The target is a DUF2716 domain-containing protein from an unclassified Butyrivibrio.

Target sequence: MRRITSDEEYNLIWDRIFSEFCFKPSYNEWKDQSWIKIPKSSKTYKIATSCWNEKAEAIVNSLFEEISDSEVYALDYQHDCFEYKPSEHIPYEYSYQDAGFNIYFPTYYPNGDYHFFIDKDWTYGMFGHPWKQEIVVWGKELIEQFDKLRKQGVPGIFID

Starting minibinder: MFPFSERFPSREEWKREQIENLLKSIEFHIRQIEENPGDERIVERSLSHIYDDAKRIREILAM

Co-folded model of the target and the binder:
């Protein structure tokens, strides 16, 4: 994985998120305007109310791995962002930098932050809403993978 | 961290929005610890995240 440390690369990615998805972050759940407008054909999934454990994160990682071995952006609003390959990713992986900083790789579960996982070609991805217990998935193949997983009935991933 | 931008009416409103989002993250991670006390990976990660959120709040306040 590669941490996105260049201000130029970081701002380019987030400027695109704000413009293409009309991303509107807000702390206020009852006045929440924290939503995205994505291009055509997305699907919303209701997820577990607690964070996904290591096994659940690994299962979700396998869905990304199944559709491509391309790099993906792992984007955590207000925190560190990364470029990675799902085939090389270990769940709950994070890297430490020196001097009192805890630097960690974001989970697929939107654990208190707005999370985006977007392929480098910007063709498929996932947005996680931290308080709605929802993910929005786009890209036909990725939706098919999430639908397959939901039909399997694995406990602790989706709302039963 | 996001620089101040035209999407926020003022620098003070930008700082407030950033801090409030970080406080919501802290609250979420405290709840994850309370709900999953036996899951060492969730507890360890949530504590680390809380610590980092507090440091980022201090950084914003110093701006």
């Amino acid at each position: 994985m590669r941490r996105i440390t260049s201000d130029e690369e970081y701002n380019l990615i987030w400027d695109r998120i704000f413009s293409e998805f009309c991303f509107k972050p807000s702390y206020n759940e009852w006045k929440d305007q924290s939503w995205i407008k994505i291009p055509k054909s997305s699907k919303t999934y209701k997820i577990a109310t607690s964070c996904w454990n290591e096994k659940a994160e690994a299962i979700v990682n396998s869905l990304f791995e199944e559709i491509s071995d391309s790099e993906v952006y792992a984007l955590d609003y207000q925190h560190d962002c990364f470029e990675y390959k799902p085939s090389e990713h270990i769940p709950y992986e994070y890297s430490y930098q020196d001097a009192g900083f805890n630097i960690y790789f974001p989970t697929y579960y939107p654990n208190g932050d707005y999370h985006f996982f977007i392929d480098k070609d910007w063709t498929y991805g996932m947005f996680g809403h931290p308080w709605k217990q929802e993910i929005v998935v786009w890209g036909k193949e990725l939706i098919e993978q999430f639908d397959k997983l939901r039909k399997q009935g694995v406990p602790g991933i989706f709302i039963d | 961290m996001f620089p101040f931008s035209e999407r926020f009416p003022s620098r003070e409103e930008w700082k407030r929005e950033q801090i409030e989002n970080l406080l919501k993250s802290i609250e979420f991670h405290i709840r994850q610890i309370e709900e999953n006390p036996g899951d060492e990976r969730i507890v360890e990660r949530s504590l680390s995240h809380i610590y980092d959120d507090a440091k980022r709040i201090r950084e914003i306040l110093a701006m």

All structures and binding effects here were computed, and none were measured.

## Candidate 1: E17D, F28Y

In the binder's first helix, E17 hydrogen-bonded to the backbone of target Y27, and F28 lay against target C51, N111 and G112. From what the model said, these mutations likely diminished binding, so the starting design remained the current lead. D17 traded its backbone bond for one to target Y77, and Y28 lost C51. The shorter acid or the added hydroxyl may have fitted less well.

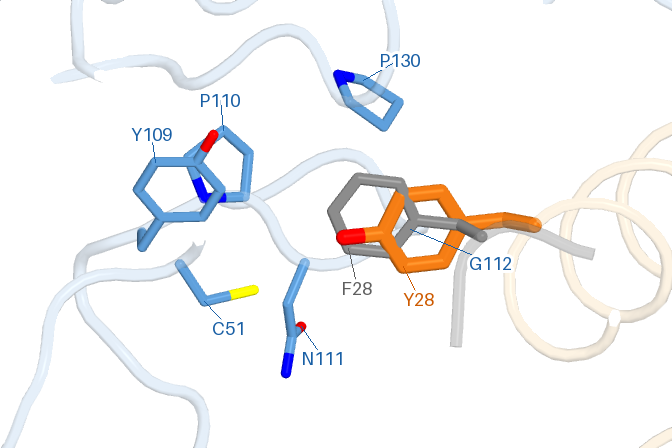
F28Y near target C51, N111 and G112, with the old side chain gray, the new one orange and target residues blue. These views use one predicted model apiece and draw its polar contacts as dashes; some don't hold up in repeat predictions, and the text doesn't count them.

## Candidate 2: Q18F, K24I, R56Q

Binder Q18 hydrogen-bonded to target Q78. K24 rested against target Y27 and W131 and formed a salt bridge with E29, while R56 touched target H79 and paired with D80. When it came to these mutations, predicted binding stayed about where it was, and they were not kept. The binder shifted and both salt bridges disappeared. F18 leaned on target Q78 and I24 kept both aromatic neighbors, so nonpolar contact may have compensated.

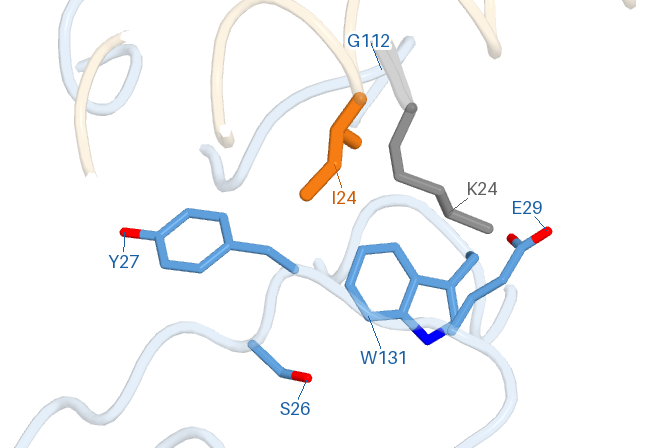
K24I beside target Y27, E29 and W131.

## Candidate 3: F2Y, D39H, E59D

F2, in the binder's N-terminal loop, touched target Y77. D39 had no steady partner, and E59 grazed target F101. These mutations had a roughly neutral influence on modelled binding and were dropped. Y2 moved against target W14, D15 and F18, hydrogen-bonding to D15, while the other positions stayed peripheral. New contacts evidently did not guarantee a gain.

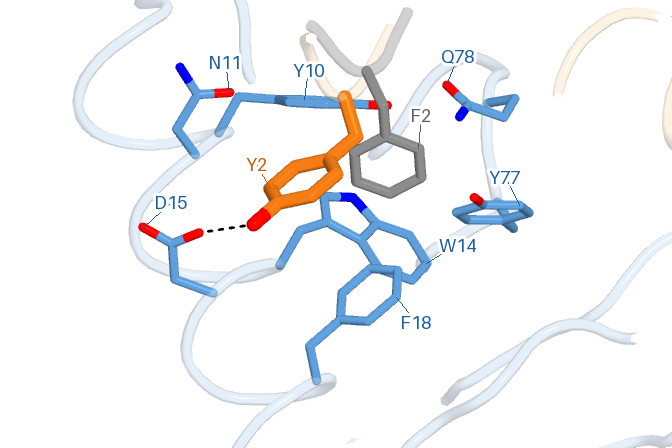
F2Y with target W14, D15, F18 and Y77.

## Candidate 4: F2V, N21E

Binder F2 touched target Y77, and N21, in the first helix, sat loosely among target S26, Y27, Y77, Q78, Y114 and W131. The model suggested that this pair greatly diminished binding, and the current lead stood. The binder could not be placed reliably, leaving no contacts to interpret. Burying a charge among aromatic rings is one plausible cause, though F2V could have contributed.

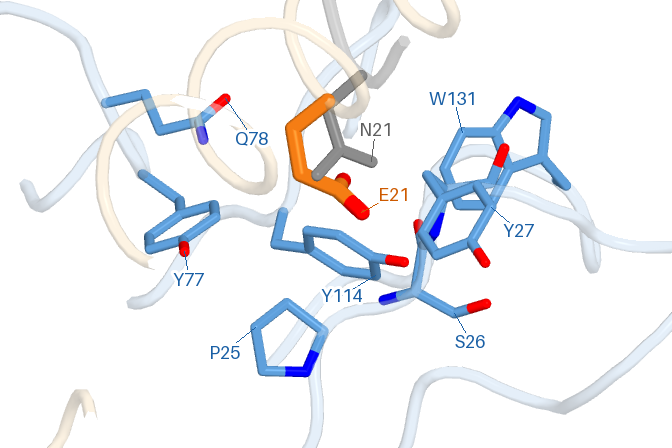
N21E amid target Y27, Y77, Y114 and W131.

## Candidate 5: Q18N, E20L, N21L

Along the binder's first helix, Q18 bonded to target Q78, E20 touched target Y27, and N21 only brushed its aromatic surroundings. With these mutations, predicted binding got better, and this became the current lead. L21 settled against target P25, S26, Y27, Y114 and W131. L20 kept Y27, and N18 hydrogen-bonded to both Y77 and Q78. Filling the aromatic pocket with leucine is an attractive explanation, but no mutation was tested alone.

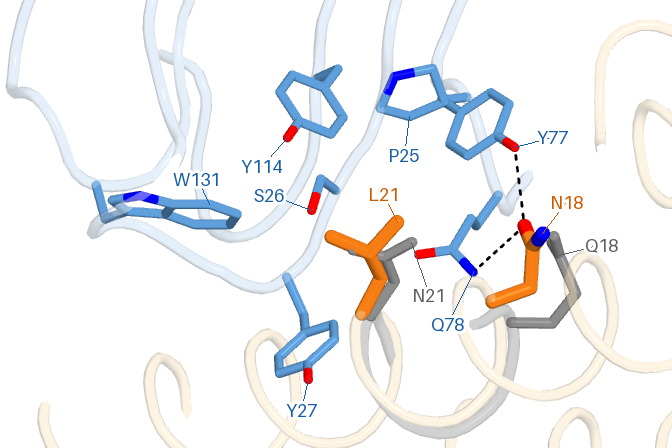
N21L and Q18N near target Y27, Y77, Q78 and W131.

## Candidate 6: F8L, E17Y, L22W

Binder F8 skimmed target P25 and Y77, E17 hydrogen-bonded to target S26 and the Y27 backbone, and L22 touched target Q78. The combination disfavored binding in the model and was discarded. The binder shifted: Y17 and W22 bonded to the backbones of target P25 and Q78, respectively, but L8 had no steady partner. Nearby loop contacts with target W14, F18 and Y77 also vanished, which may have outweighed the new bonds.

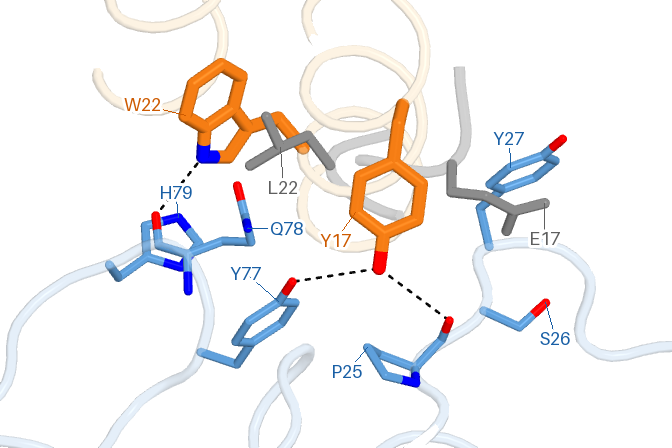
E17Y and L22W near target P25, Y27 and Q78.

## Candidate 7: F2D, R41A, E59I

Binder F2 now only grazed target Y10 and Q78. In the second helix, R41 paired with target E93, and E59 touched target F101. By the model's account, these mutations likely had little effect on binding, so the current lead held. D2 brushed target N11, A41 lost contact, and I59 kept F101. The R41 salt bridge seemed dispensable, and tolerance of D2 made N21E the likelier problem in candidate 4.

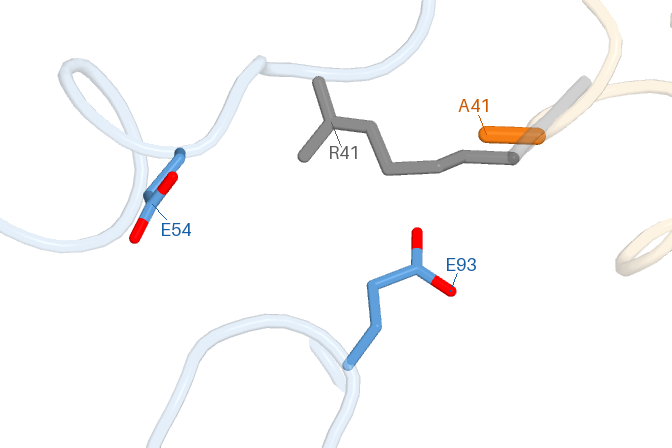
R41A near target E54 and E93.

## Candidate 8: M1E, P3R, S48Y

The backbone of binder M1 bonded to target Y10, P3 lay against target Y10, W14 and Y77, and S48 hydrogen-bonded to target N102 and Y104. Here, predicted binding stayed about level, and nothing was carried forward. E1 made little contact, R3 paired with target D15, and Y48 spread along the target strand from F101 to Y104. Packing may have replaced the serine's hydrogen bonds in an even trade.

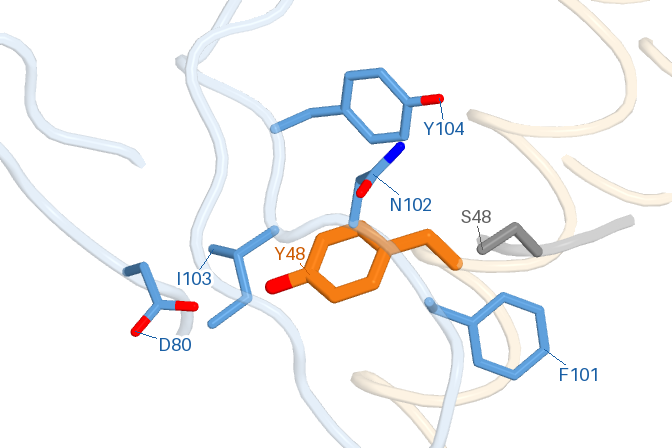
S48Y along target F101, N102, I103 and Y104.

## Candidate 9: H49R, D53N

In the binder's second helix, H49 touched target Y104 and D53 hydrogen-bonded to target H79. These mutations favored binding in the model and gave the new current lead. R49 formed salt bridges with target D76 and D113 and bonded to H79, which N53 also held. Binder S25 gained bonds to target G112 and D113. Adding a positive charge and removing a negative one probably suited this acidic patch, though their shares could not be separated.

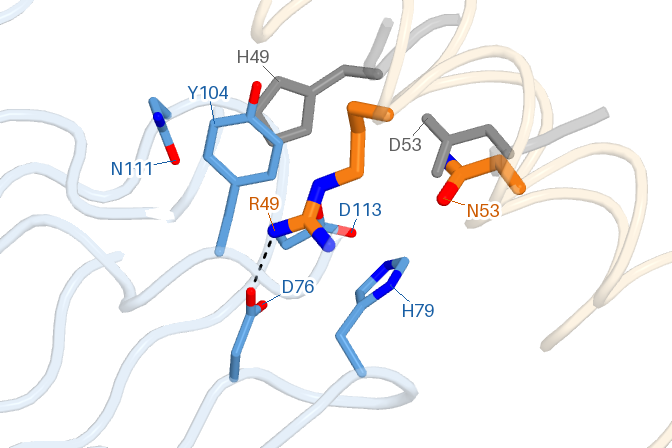
H49R and D53N near target D76, H79 and D113.

## Candidate 10: N18H, K24V, S25Q

Binder N18 bonded to target Y77 and Q78, K24 engaged target Y27, E29 and W131, and S25 bonded to target D113 and the G112 backbone. From what the model said, these mutations likely weakened binding sharply, and they were rejected. H18 lost Y77, V24 lost E29, and Q25 bonded to Q78 instead of its old partners. Binder E17 also lost its hydrogen bonds, suggesting a broad disruption of the helix's polar contacts.

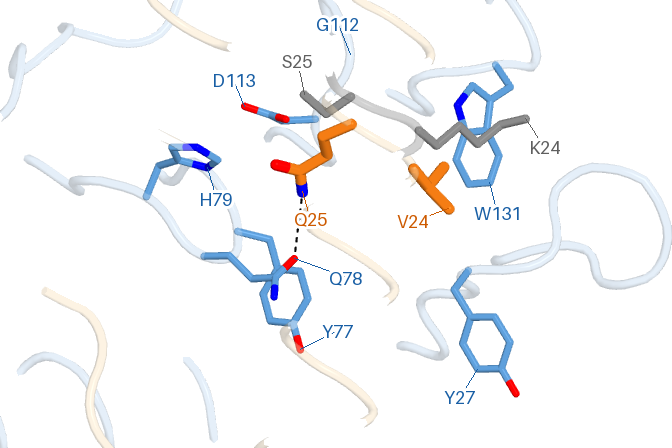
K24V and S25Q near target Y27, Q78, D113 and W131.

## Candidate 11: R45I, K55Q, R56T

On the binder's second helix, R45 paired with target E93 and touched Y104, K55 lay against target F101, and R56 engaged target Q78, H79 and D80. With this set, predicted binding got worse, leaving the current lead unchanged. I45 merely touched E93, while Q55 and T56 hardly reached the target. Removing several long, positive side chains probably cost both reach and charge complementarity.

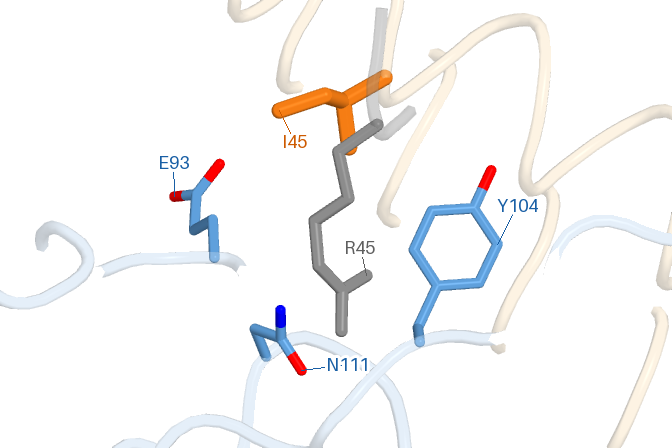
R45I beside target E93 and Y104.

## Candidate 12: R7I, F8W, L22W

Binder loop residues R7 and F8 both rested on target F18, and L22 touched target Q78. The trio favored modelled binding and became the current lead. I7 covered target F18 and P25, W8 lay against P25, and W22 added a hydrogen bond to the Q78 backbone. Better nonpolar coverage by the loop may have helped. L22W had also appeared in candidate 6, so it did not ensure a gain.

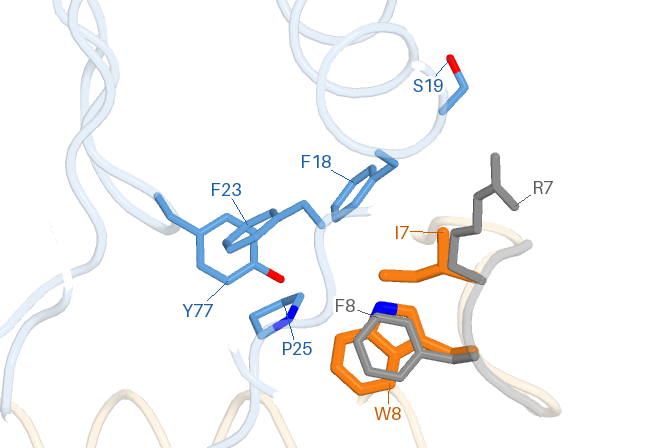
R7I and F8W near target F18, F23 and P25.

## Candidate 13: K24M, D52E, E59R

Binder K24 paired with target E29, D52 hydrogen-bonded to target H79, and E59 grazed target F101. The model indicated that these mutations likely diminished binding, so they were dropped. M24 kept its neighbors without the salt bridge, E52 moved to target F101, N102 and Y104, and R59 touched F101. Binder R49 also lost its pairing with target D76, so weakened charge interactions may explain the decline.

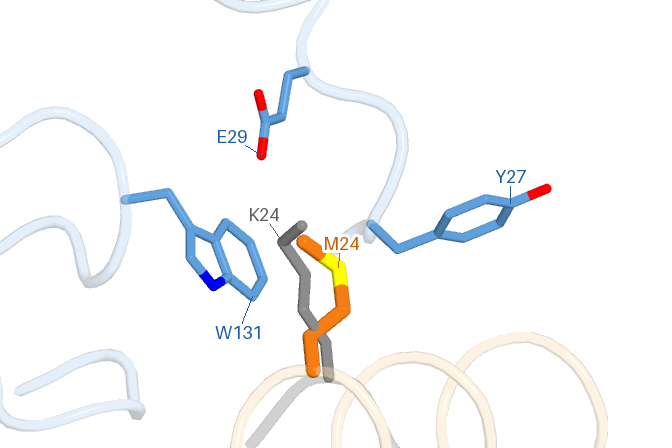
K24M beside target Y27, E29 and W131.

## Candidate 14: L21N, W22L, F28Y

Binder L21 filled the pocket around target P25, Y27 and W131, W22 bonded to the backbone of target Q78, and F28 touched target C51, N111 and G112. For these mutations, predicted binding got much worse, and the current lead stayed. N21 swapped its packing for a bond to the Y27 backbone, L22 could not bond to Q78, and Y28 again lost C51. This was consistent with the pocket preferring a hydrophobic occupant, without proving it.

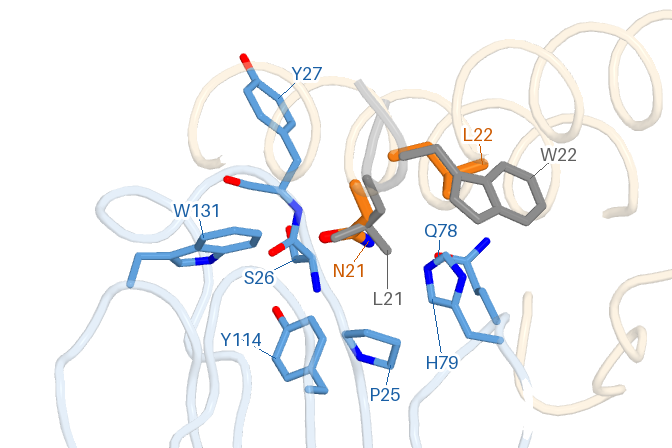
L21N and W22L near target P25, Y27, Q78 and W131.

## Candidate 15: I7Q, W8Y, N18Y

Binder I7 covered target F18 and P25, W8 touched P25, and N18 hydrogen-bonded to target Y77 and Q78. These mutations disfavored predicted binding and were not kept. Q7 retained only F18, Y8 turned to bond with Y77, and Y18 packed where asparagine's side chain had made hydrogen bonds. Binder L21 also left target P25, and uncovering that proline may have been costly.

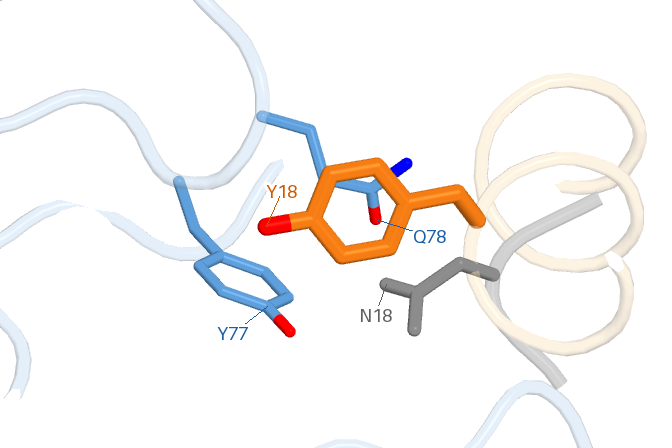
N18Y beside target Y77 and Q78.

## Candidate 16: S5T, E17D, K24A

Binder S5 touched target F18, E17 touched target Y27, and K24 spanned target Y27, W131 and E29. According to the model, these mutations likely reduced binding greatly, so the current lead remained. T5 and D17 made only glancing contact, A24 kept just Y27, and binder L20 lost Y27. The shortened side chains probably left this aromatic surface poorly covered.

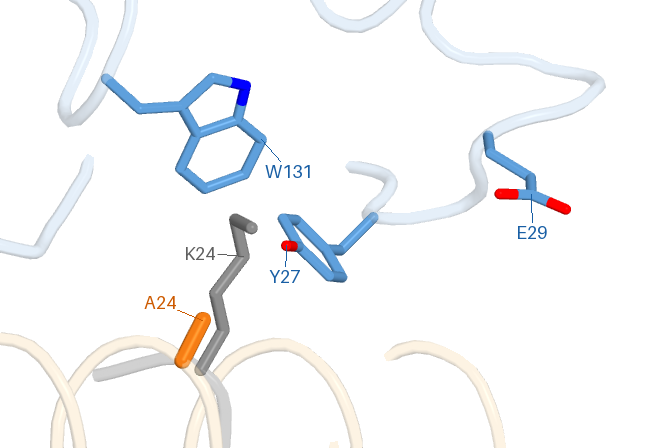
K24A near target Y27, E29 and W131.

## Candidate 17: W8F, R49F

Binder W8 lay on target P25, while R49 paired with target D76 and D113 and touched H79 and Y104. With this pair, modelled binding got worse, and both were discarded. F8 only brushed target Y77. F49 kept H79 and Y104 but could not form salt bridges, suggesting that charge mattered here, although the lost P25 contact could also have contributed.

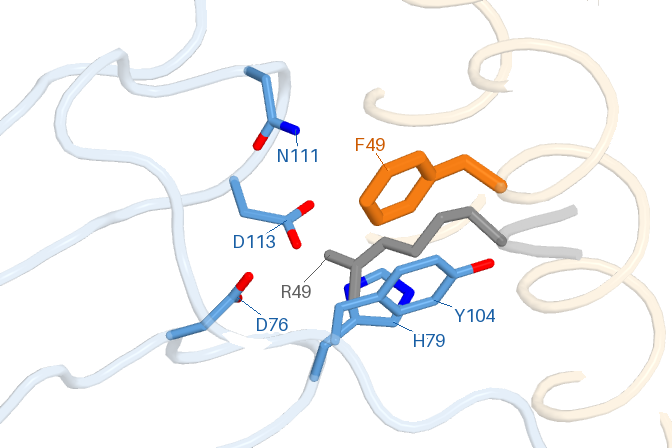
R49F among target D76, H79, Y104 and D113.

## Candidate 18: R16M, K24W, S48R

Binder R16 had no steady partner, K24 engaged target Y27, W131 and E29, and S48 bonded to target N102 beside Y104. These mutations strongly disfavored binding in the model and were rejected. M16 stayed off the interface, W24 reached target G112 and P130 but lost E29, and R48 lost N102. Binder W22 and D52 also lost hydrogen bonds, so the added bulk may have disturbed both helices' fit.

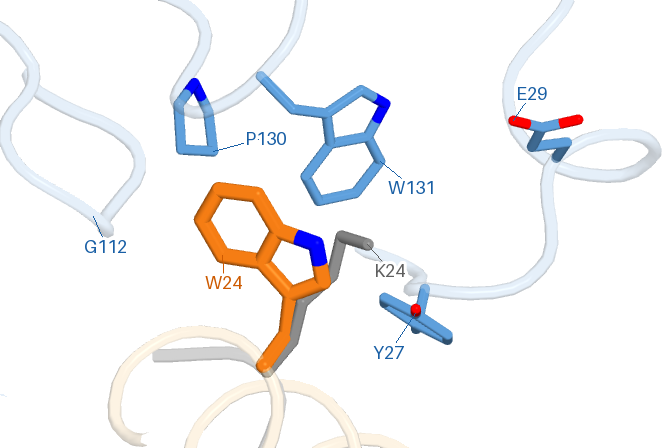
K24W among target Y27, G112, P130 and W131.

## What the predictions favor

Candidate 12 was the best design overall, carrying R7I, F8W, Q18N, E20L, N21L, L22W, H49R and D53N. It was predicted to bind far better than the start, with a confidently modelled interface.

Final sequence: MFPFSEIWPSREEWKRENILLWLKSIEFHIRQIEENPGDERIVERSLSRIYDNAKRIREILAM

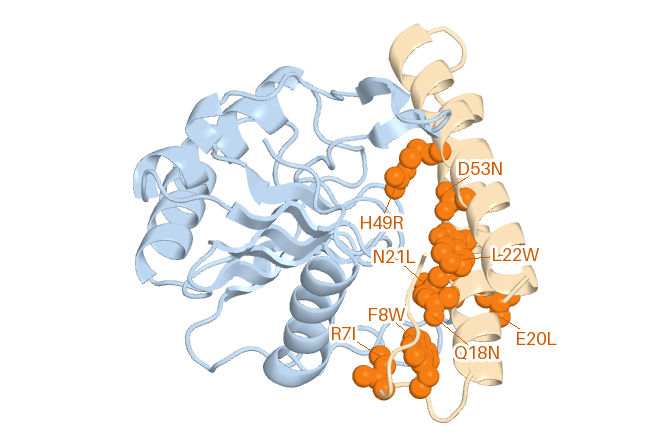
The final complex, with the target pale blue, the binder pale orange and side chains that differ from the start as orange spheres.

Because mutations came in groups, single-position preferences remain inferences. On the binder's first helix, the predictions favored leucine at 21 in the pocket by target Y27 and W131, N18 and W22 bonding to the target's Y77/Q78 loop, a small polar S25 by target D113, and F28 against target C51. Lysine suited position 24, offering both a nonpolar stem and a charge for target E29; only isoleucine replaced it without an overall loss.

On the second helix, they favored R49 between target D76 and D113, neutral N53 by target H79, and long basic residues such as R45 and R56 facing the target's acids. In the loop, hydrophobic I7 and W8 covered target F18 and P25, while positions 1 to 3 appeared fairly tolerant.

The predictions argued against a polar or charged residue at binder position 21, very small or bulky residues at 24, aspartate at 17, tyrosine at 28, and stripping positive charge from several second-helix positions at once.